The target is a bacterial carrier domain-containing protein.

Target sequence: MEQKIIGIILHEVSELNEQLDHKVAIENGENAGLYGLTGVLDSLGLVTLIVAVEQAIEDELGLAISLADERAMSQKNSPFRTIGTLADYIVKVSQEEA

Starting nanobody, numbered sequentially along the chain: QVQLQESGGGLVQPGGSLRLSCAASGSISSGDLLGWYRQAPGKQREPVAISISEDNPAYAEPVKGRFTISRDNAQNKVYLQMNSLKPEDTAVYYCWLKRSSSSRQSWGQGTQVTVSS

Here is the predicted structure of the unmutated complex.
Amino acid sequence: MEQKIIGIILHEVSELNEQLDHKVAIENGENAGLYGLTGVLDSLGLVTLIVAVEQAIEDELGLAISLADERAMSQKNSPFRTIGTLADYIVKVSQEEA
Amino acid sequence: QVQLQESGGGLVQPGGSLRLSCAASGSISSGDLLGWYRQAPGKQREPVAISISEDNPAYAEPVKGRFTISRDNAQNKVYLQMNSLKPEDTAVYYCWLKRSSSSRQSWGQGTQVTVSS
């Protein structure tokens, strides 16, 4: 389950990378930095990725989760620092959404 | 489904300004994401500006300082003020909405912006 989520995130990041000047290092797998001190994404890049991931998770896994609203931008300790922390967060949210 | 309709595109000289408007057919909540994407000939559609919240806009680097996104939730509208336009801003501009309660994205039909002498 978590591995499927990581795979979905990697795919969406690889698609986003085609439009980025400073690309996410997807070769680092779940350790790749997304947002924050070690990340390459700005707010526009992050929200764009999160929206794509939400849609892909619902399409591929049938899970309706909400990442791109209050939780994406209002938290001081964002769960979006790396691909791995994002995957962990999605698992956590999917267990709480019901 | 929410329908989005853009207006305000056109032909403008370099250095000019345009204001794009987008009307939504349904209610817009403060938690909804609203924004603008663009697609130039032969290129992929790309995000330009997203209103994450009324006080939290995000902009693509090439447009920072020149474009301003705003939203009027009471009137179900989002706007893009485009100043100091350059030929590389030439594209079809699409209004975009993502509901806070859904994974689905909604797109307008697009409005052409052409920046040329």

All structures and binding effects described here are computed predictions, and none has been measured.

The first mutant is K98L, in CDR3, where the lysine lies against target V51 and forms a salt bridge with target E54. It is a far poorer predicted binder than the start, which remains the working design. The leucine only grazes target V51, E54 and A68, and binder S103 loses its hold on target E54 and E58. Removing the charge pair is the likely cost.

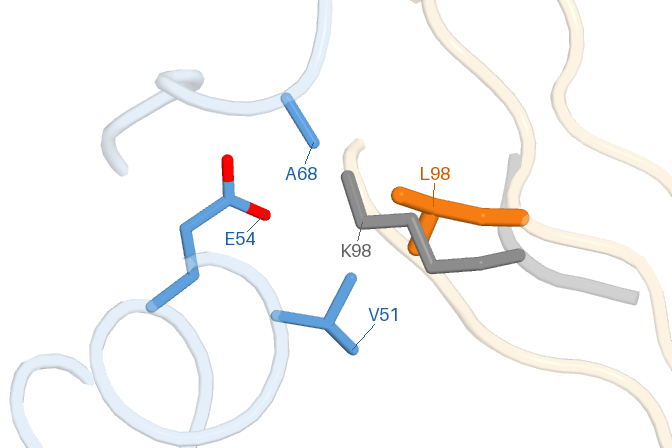
K98L beside target V51, E54 and A68, with the old side chain gray, the new one orange and target residues blue. Each close-up shows one of several predicted models, with close polar atoms joined by dashes; the text counts only contacts that most of the models share.

I52V shortens a CDR2 side chain that rests on target V47 and M73. The mutation is predicted to impair binding and is dropped. Valine still reaches M73 but not V47, and binder L33 also loses V47, suggesting that the extra carbon of isoleucine helps fill this hydrophobic patch.

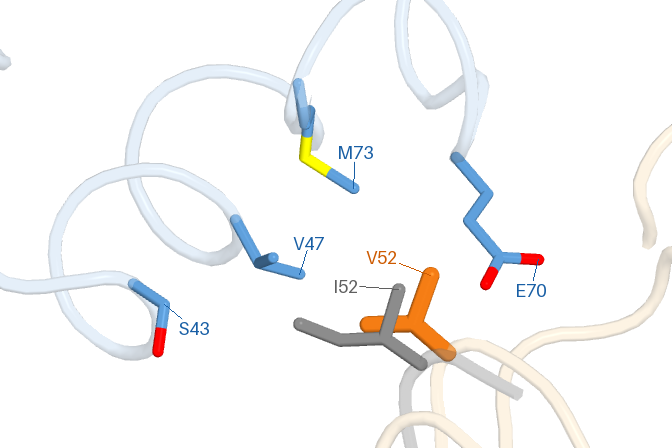
I52V with target S43, V47, E70 and M73.

L33F+I50Y+S103V alters all three CDRs. Beforehand, L33 in CDR1 touches target V47, I50 in CDR2 touches target L44 and V47, and S103 in CDR3 lies against target E54 and E58, hydrogen bonding to the latter. This mutant is predicted to bind more tightly and becomes the working design. F33 spreads across target V47, A68, D69 and M73. Y50 keeps the isoleucine's contacts and adds a hydrogen bond to target T48, while V103 trades E58 for target A64 and I65. Broader nonpolar coverage probably helps, though this mutant alone cannot divide the credit.

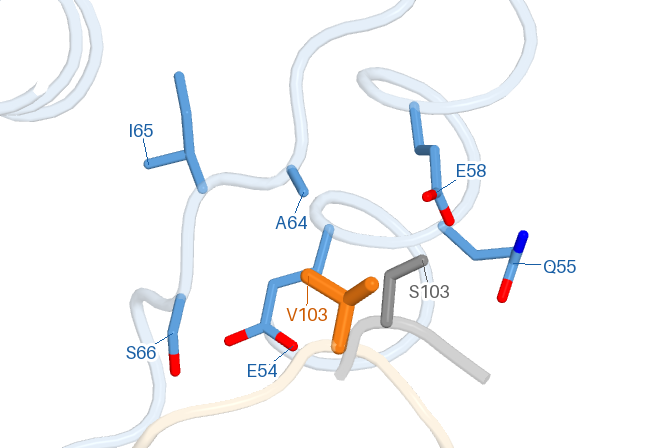
S103V with target E54, E58, A64 and I65.

Y50D+S101D+S102L replaces the tyrosine that meets target L44, V47 and T48, along with two CDR3 serines that skim the target near S66. The combination is predicted to be severely damaging and is discarded. No reliable binding arrangement emerges, so new contacts cannot be read. A carboxylate facing nonpolar L44 and V47 is a plausible cause, but the CDR3 mutations may contribute.

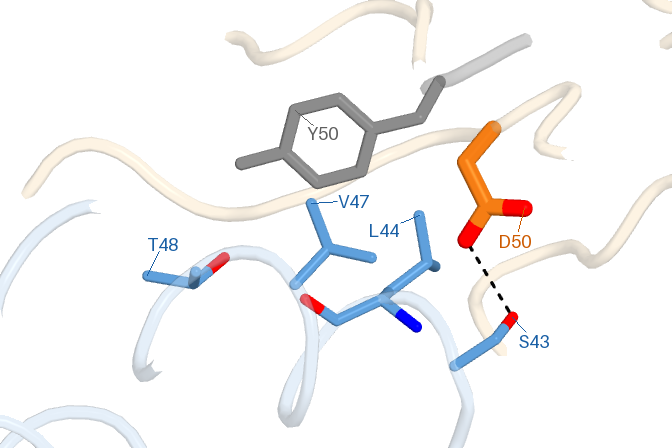
Y50D with target S43, L44, V47 and T48.

In N56Y+A58T+V103S, the outgoing CDR2 residues are N56, hydrogen bonded to target E70, and A58, seated on target S43 and L44. V103 touches target E54, A64 and I65. Predicted binding is weaker, so the working design stands. Y56 hydrogen bonds to target S43, T58 to the backbone of target L44, and S103 to target E58. These bonds apparently do not repay the losses, which include packing against target A64, I65 and M73 and the salt bridge from binder K64 to target D42.

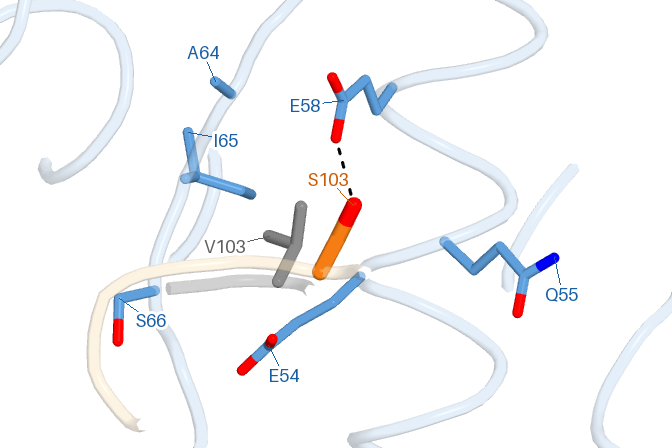
V103S with target E54, Q55, E58, A64 and I65.

Y50N+S100Q+S102H changes the tyrosine over target L44, V47 and T48, plus two CDR3 residues: S100, which has a backbone hydrogen bond to target S66, and S102, which hardly meets the target. The mutant is predicted to destabilize the complex greatly and is not kept. N50 touches L44 and bonds to the backbone of target S43, but gives up V47 and T48. Q100 and H102 make backbone hydrogen bonds to S66, and Q100 also bonds to target D69. Loss of the aromatic ring may outweigh these polar gains, although its effect is not isolated.

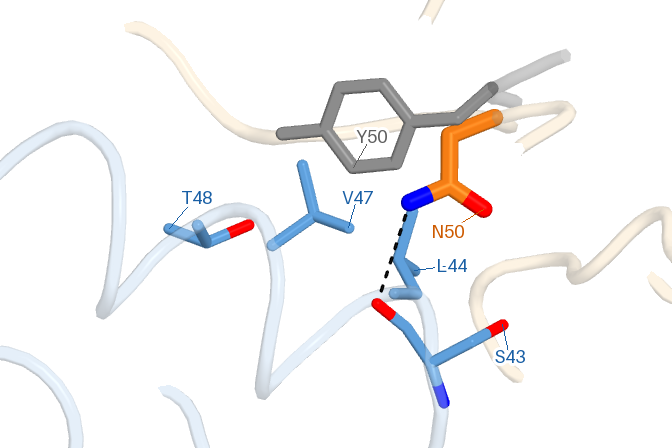
Y50N with target S43, L44, V47 and T48.

Next comes Y59G+K98R+S102N. Y59 in CDR2 and S102 only brush the target, whereas K98 lies along target V51 and A68, pairs with E54 and hydrogen bonds to S66. The result is a much poorer predicted binder, and it is set aside. Arginine preserves the polar interactions but not the packing, while G59 and N102 make little contact. Either a poor fit of the broader arginine or a CDR2 backbone loosened by glycine could be responsible.

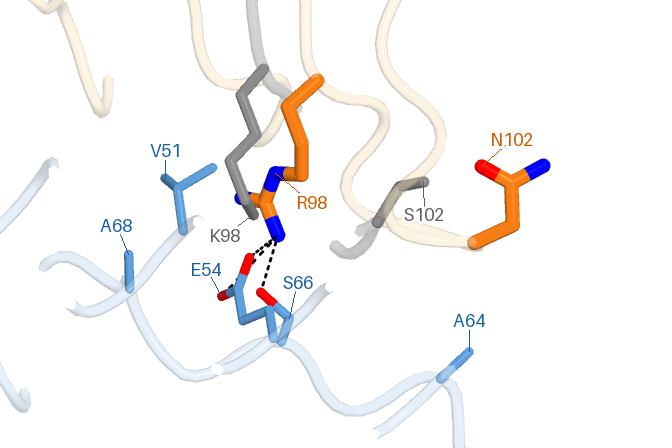
K98R and S102N with target V51, E54, A64, S66 and A68.

Y50I restores the starting residue in place of the tyrosine that covers target L44 and V47 and bonds to T48. The reversion is predicted to bind more weakly, so Y50 stays. Isoleucine now touches only L44, and binder A60 and K64 lose their contacts with target L44 and D42, respectively. This isolates a contribution from the tyrosine, probably through both its reach and its hydroxyl.

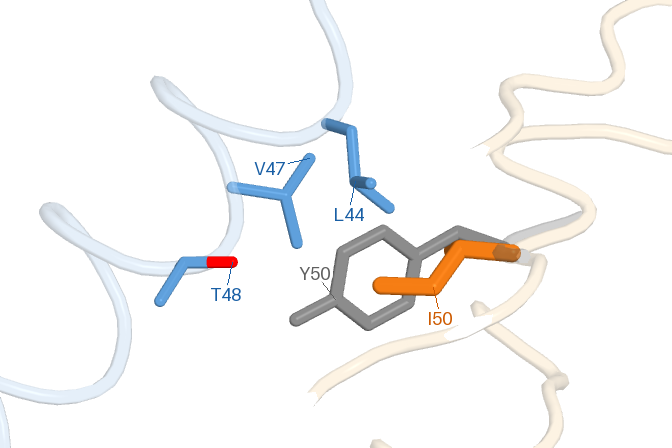
Y50I with target L44, V47 and T48.

Y59W enlarges a residue with only glancing contact to target D42 and L44. It is predicted to destabilize the complex and is not adopted. Tryptophan is just as peripheral, but the salt bridge between binder K64 and target D42 disappears, so the larger ring may disturb its neighbors.

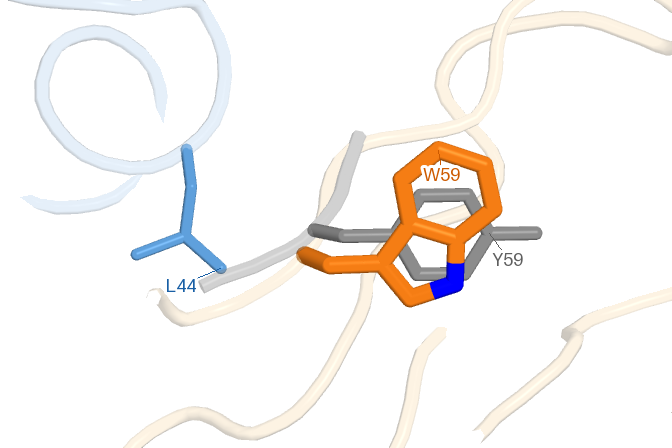
Y59W with target L44.

K98Y puts an aromatic ring where lysine contacts target V51, E54, S66 and A68. This is a poorer predicted binder, and lysine is retained. Tyrosine lies against V51 and E54 and hydrogen bonds to E54, while binder F33 and I52 lose some packing. A neutral hydrogen bond seems to be an incomplete substitute for the salt bridge.

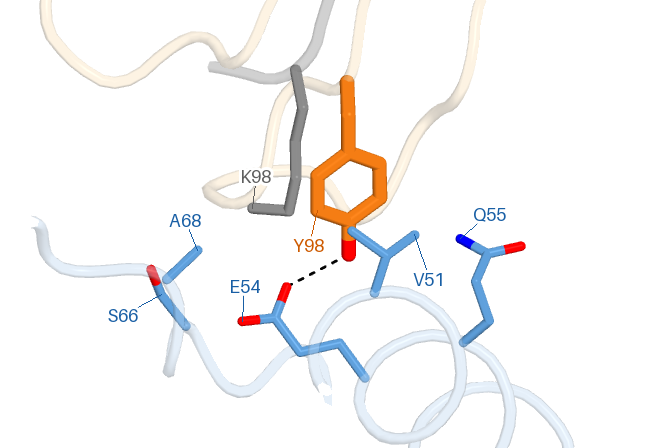
K98Y with target V51, E54, Q55, S66 and A68.

K98V exchanges the same lysine, the partner of target E54 and S66, for a short branched side chain. The mutation is predicted to impair binding severely and is rejected. The nanobody can no longer be placed on the target with confidence. Valine presumably lacks both the length and the charge that this site favors.

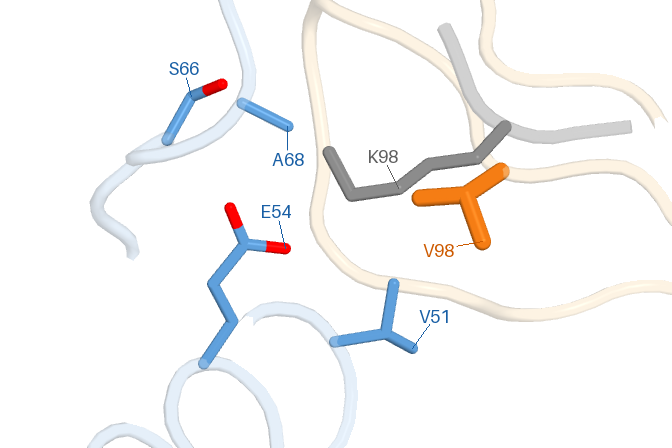
K98V with target V51, E54, S66 and A68.

R99N changes the adjacent CDR3 residue, which only skims target S66. It is predicted to be tolerated, with essentially no change in binding, and the working design keeps R99. Asparagine is equally marginal to the interface, which suggests that this side chain contributes little there.

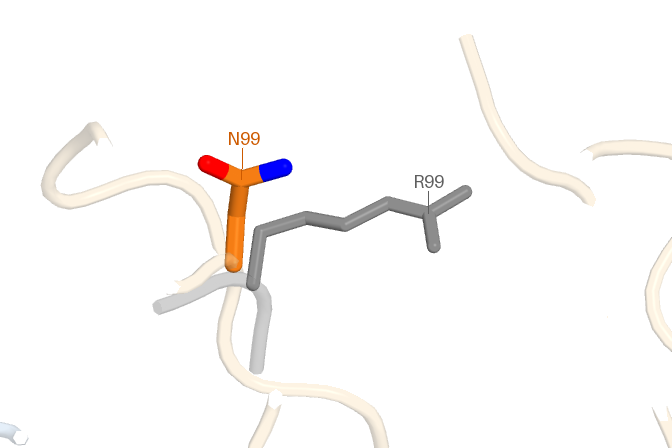
R99N, with no target residue near enough to be drawn.

S100F replaces the serine that makes a backbone hydrogen bond to target S66. The mutation is predicted to improve binding and is carried into the working design. Phenylalanine rests against target D69, and binder S102 now supplies a backbone hydrogen bond to S66. The loop appears to gain packing surface while staying anchored, enough to offset contacts lost elsewhere, such as that of binder Q105 with target V51.

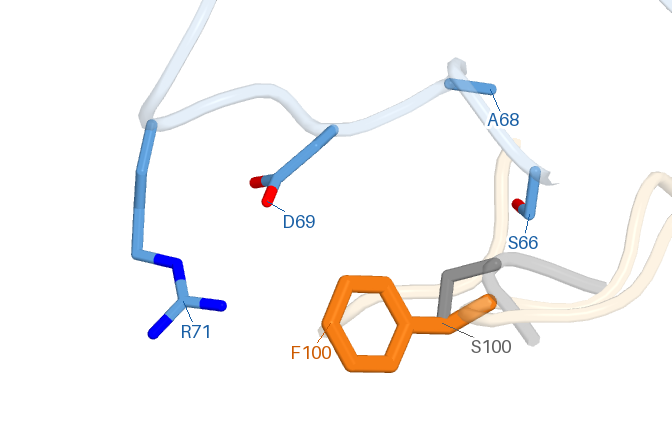
S100F with target S66, A68, D69 and R71.

I52Q introduces an amide where isoleucine now touches target V47, E70 and M73. The mutant is predicted to bind far more weakly and is discarded. Its modelled placement is too uncertain to assign contacts. Taken with I52V, the result suggests that this position needs both nonpolar character and sufficient bulk.

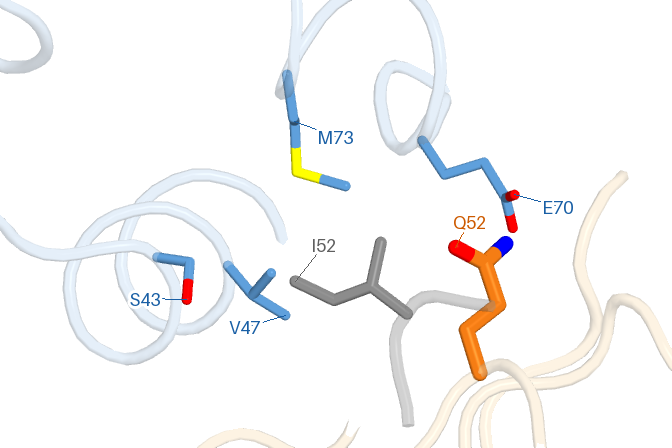
I52Q with target S43, V47, E70 and M73.

V103D places an acid where valine sits against target E54, A64 and I65. It is predicted to be highly damaging, so valine stays. Aspartate retains only the packing with A64 and brings its negative charge close to target E58. Repulsion from this acidic stretch of helix probably compounds the loss of nonpolar contact.

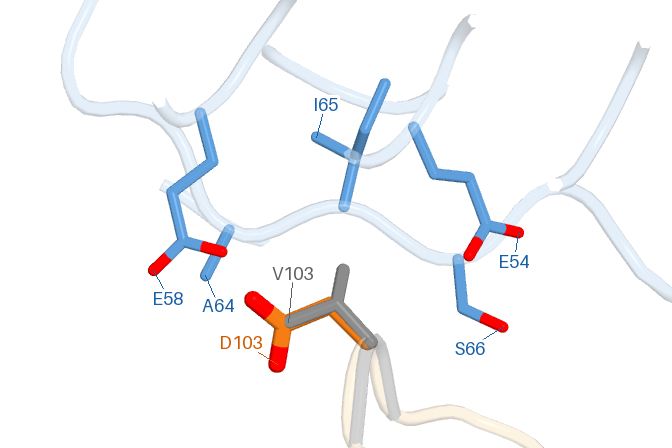
V103D with target E54, E58, A64, I65 and S66.

Y50H substitutes a smaller ring for the tyrosine spanning target L44, V47 and T48. A large destabilization of the complex is predicted, and the mutation is dropped. Histidine still meets L44 and V47 but makes no hydrogen bond to T48, and binder N56, A58 and K64 lose contacts too. A shorter, more polar ring seems to suit this largely hydrophobic surface poorly.

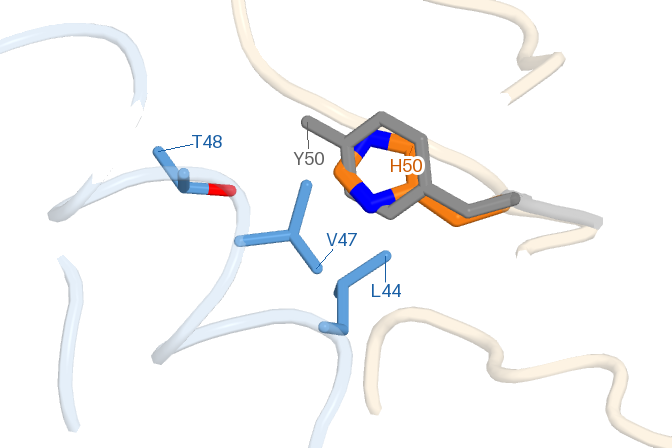
Y50H with target L44, V47 and T48.

Y59Q removes the ring from a position at the fringe of target D42 and L44. This mutant is a far poorer predicted binder, leaving the working design unchanged. Glutamine scarcely reaches L44. Binder F33, P47 and I52 lose contacts, while F100 and S101 gain some around target A68. Direct contacts at position 59 do not explain so large an effect, and the tyrosine may instead support the shape of the binding face.

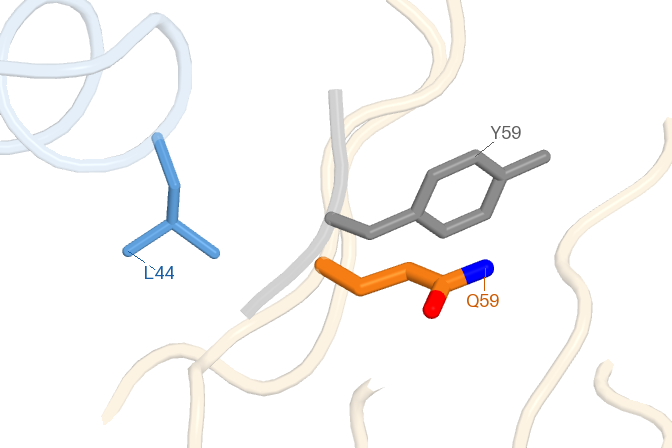
Y59Q with target L44.

S101R lengthens a CDR3 residue that lies just within reach of target S66. The mutation is predicted to be advantageous and joins the working design. Arginine also makes only faint contact with S66, so the contacts do not account for the gain. Longer-range attraction to the acidic target is one possibility.

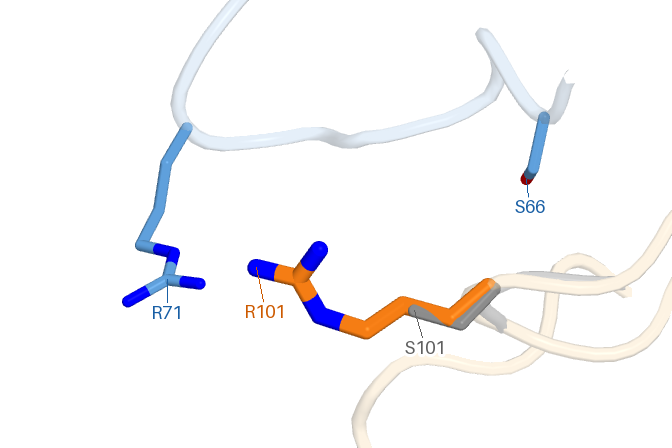
S101R with target S66 and R71.

The best design overall carries L33F+I50Y+S100F+S101R+S103V. It is a far better predicted binder than the starting nanobody, and its interface is modelled with confidence.

Final sequence: QVQLQESGGGLVQPGGSLRLSCAASGSISSGDFLGWYRQAPGKQREPVAYSISEDNPAYAEPVKGRFTISRDNAQNKVYLQMNSLKPEDTAVYYCWLKRFRSVRQSWGQGTQVTVSS

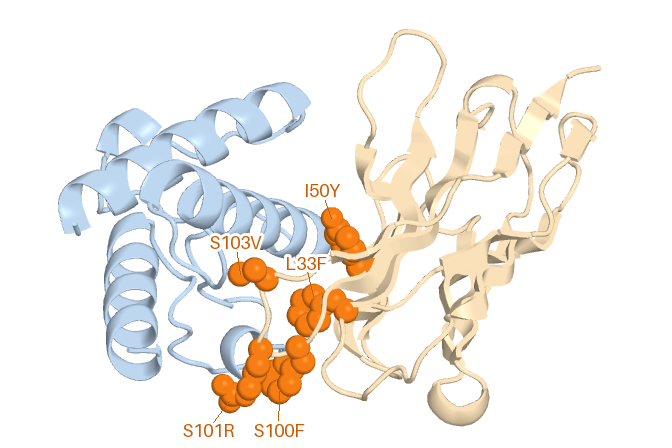
The final complex, with the target pale blue, the binder pale orange and side chains that differ from the start as orange spheres.

The predictions favor a binder that covers the target's hydrophobic L44, V47 and M73 with substantial side chains. Binder position 50 does best with tyrosine, which also hydrogen bonds to target T48, and position 52 with isoleucine. Binder F33 extends this patch, although its contribution is never isolated. In CDR3, position 98 favors lysine, which combines packing with a salt bridge to target E54 and a hydrogen bond to target S66. Phenylalanine at 100 suits the surface at target D69, and valine at 103 fits against target A64 and I65. Around this core, binder S53 and N56 hydrogen bond to target E70, and binder K64 pairs with target D42. Binder Y59 and R101 are favored despite little direct contact.

The changes to avoid, by the same predictions, are smaller or more polar residues at binder positions 50 and 52, uncharged residues at 98, an acid at 103 near target E58, and replacement of Y59. Mutants that gain hydrogen bonds while giving up hydrophobic packing are also predicted to bind more weakly.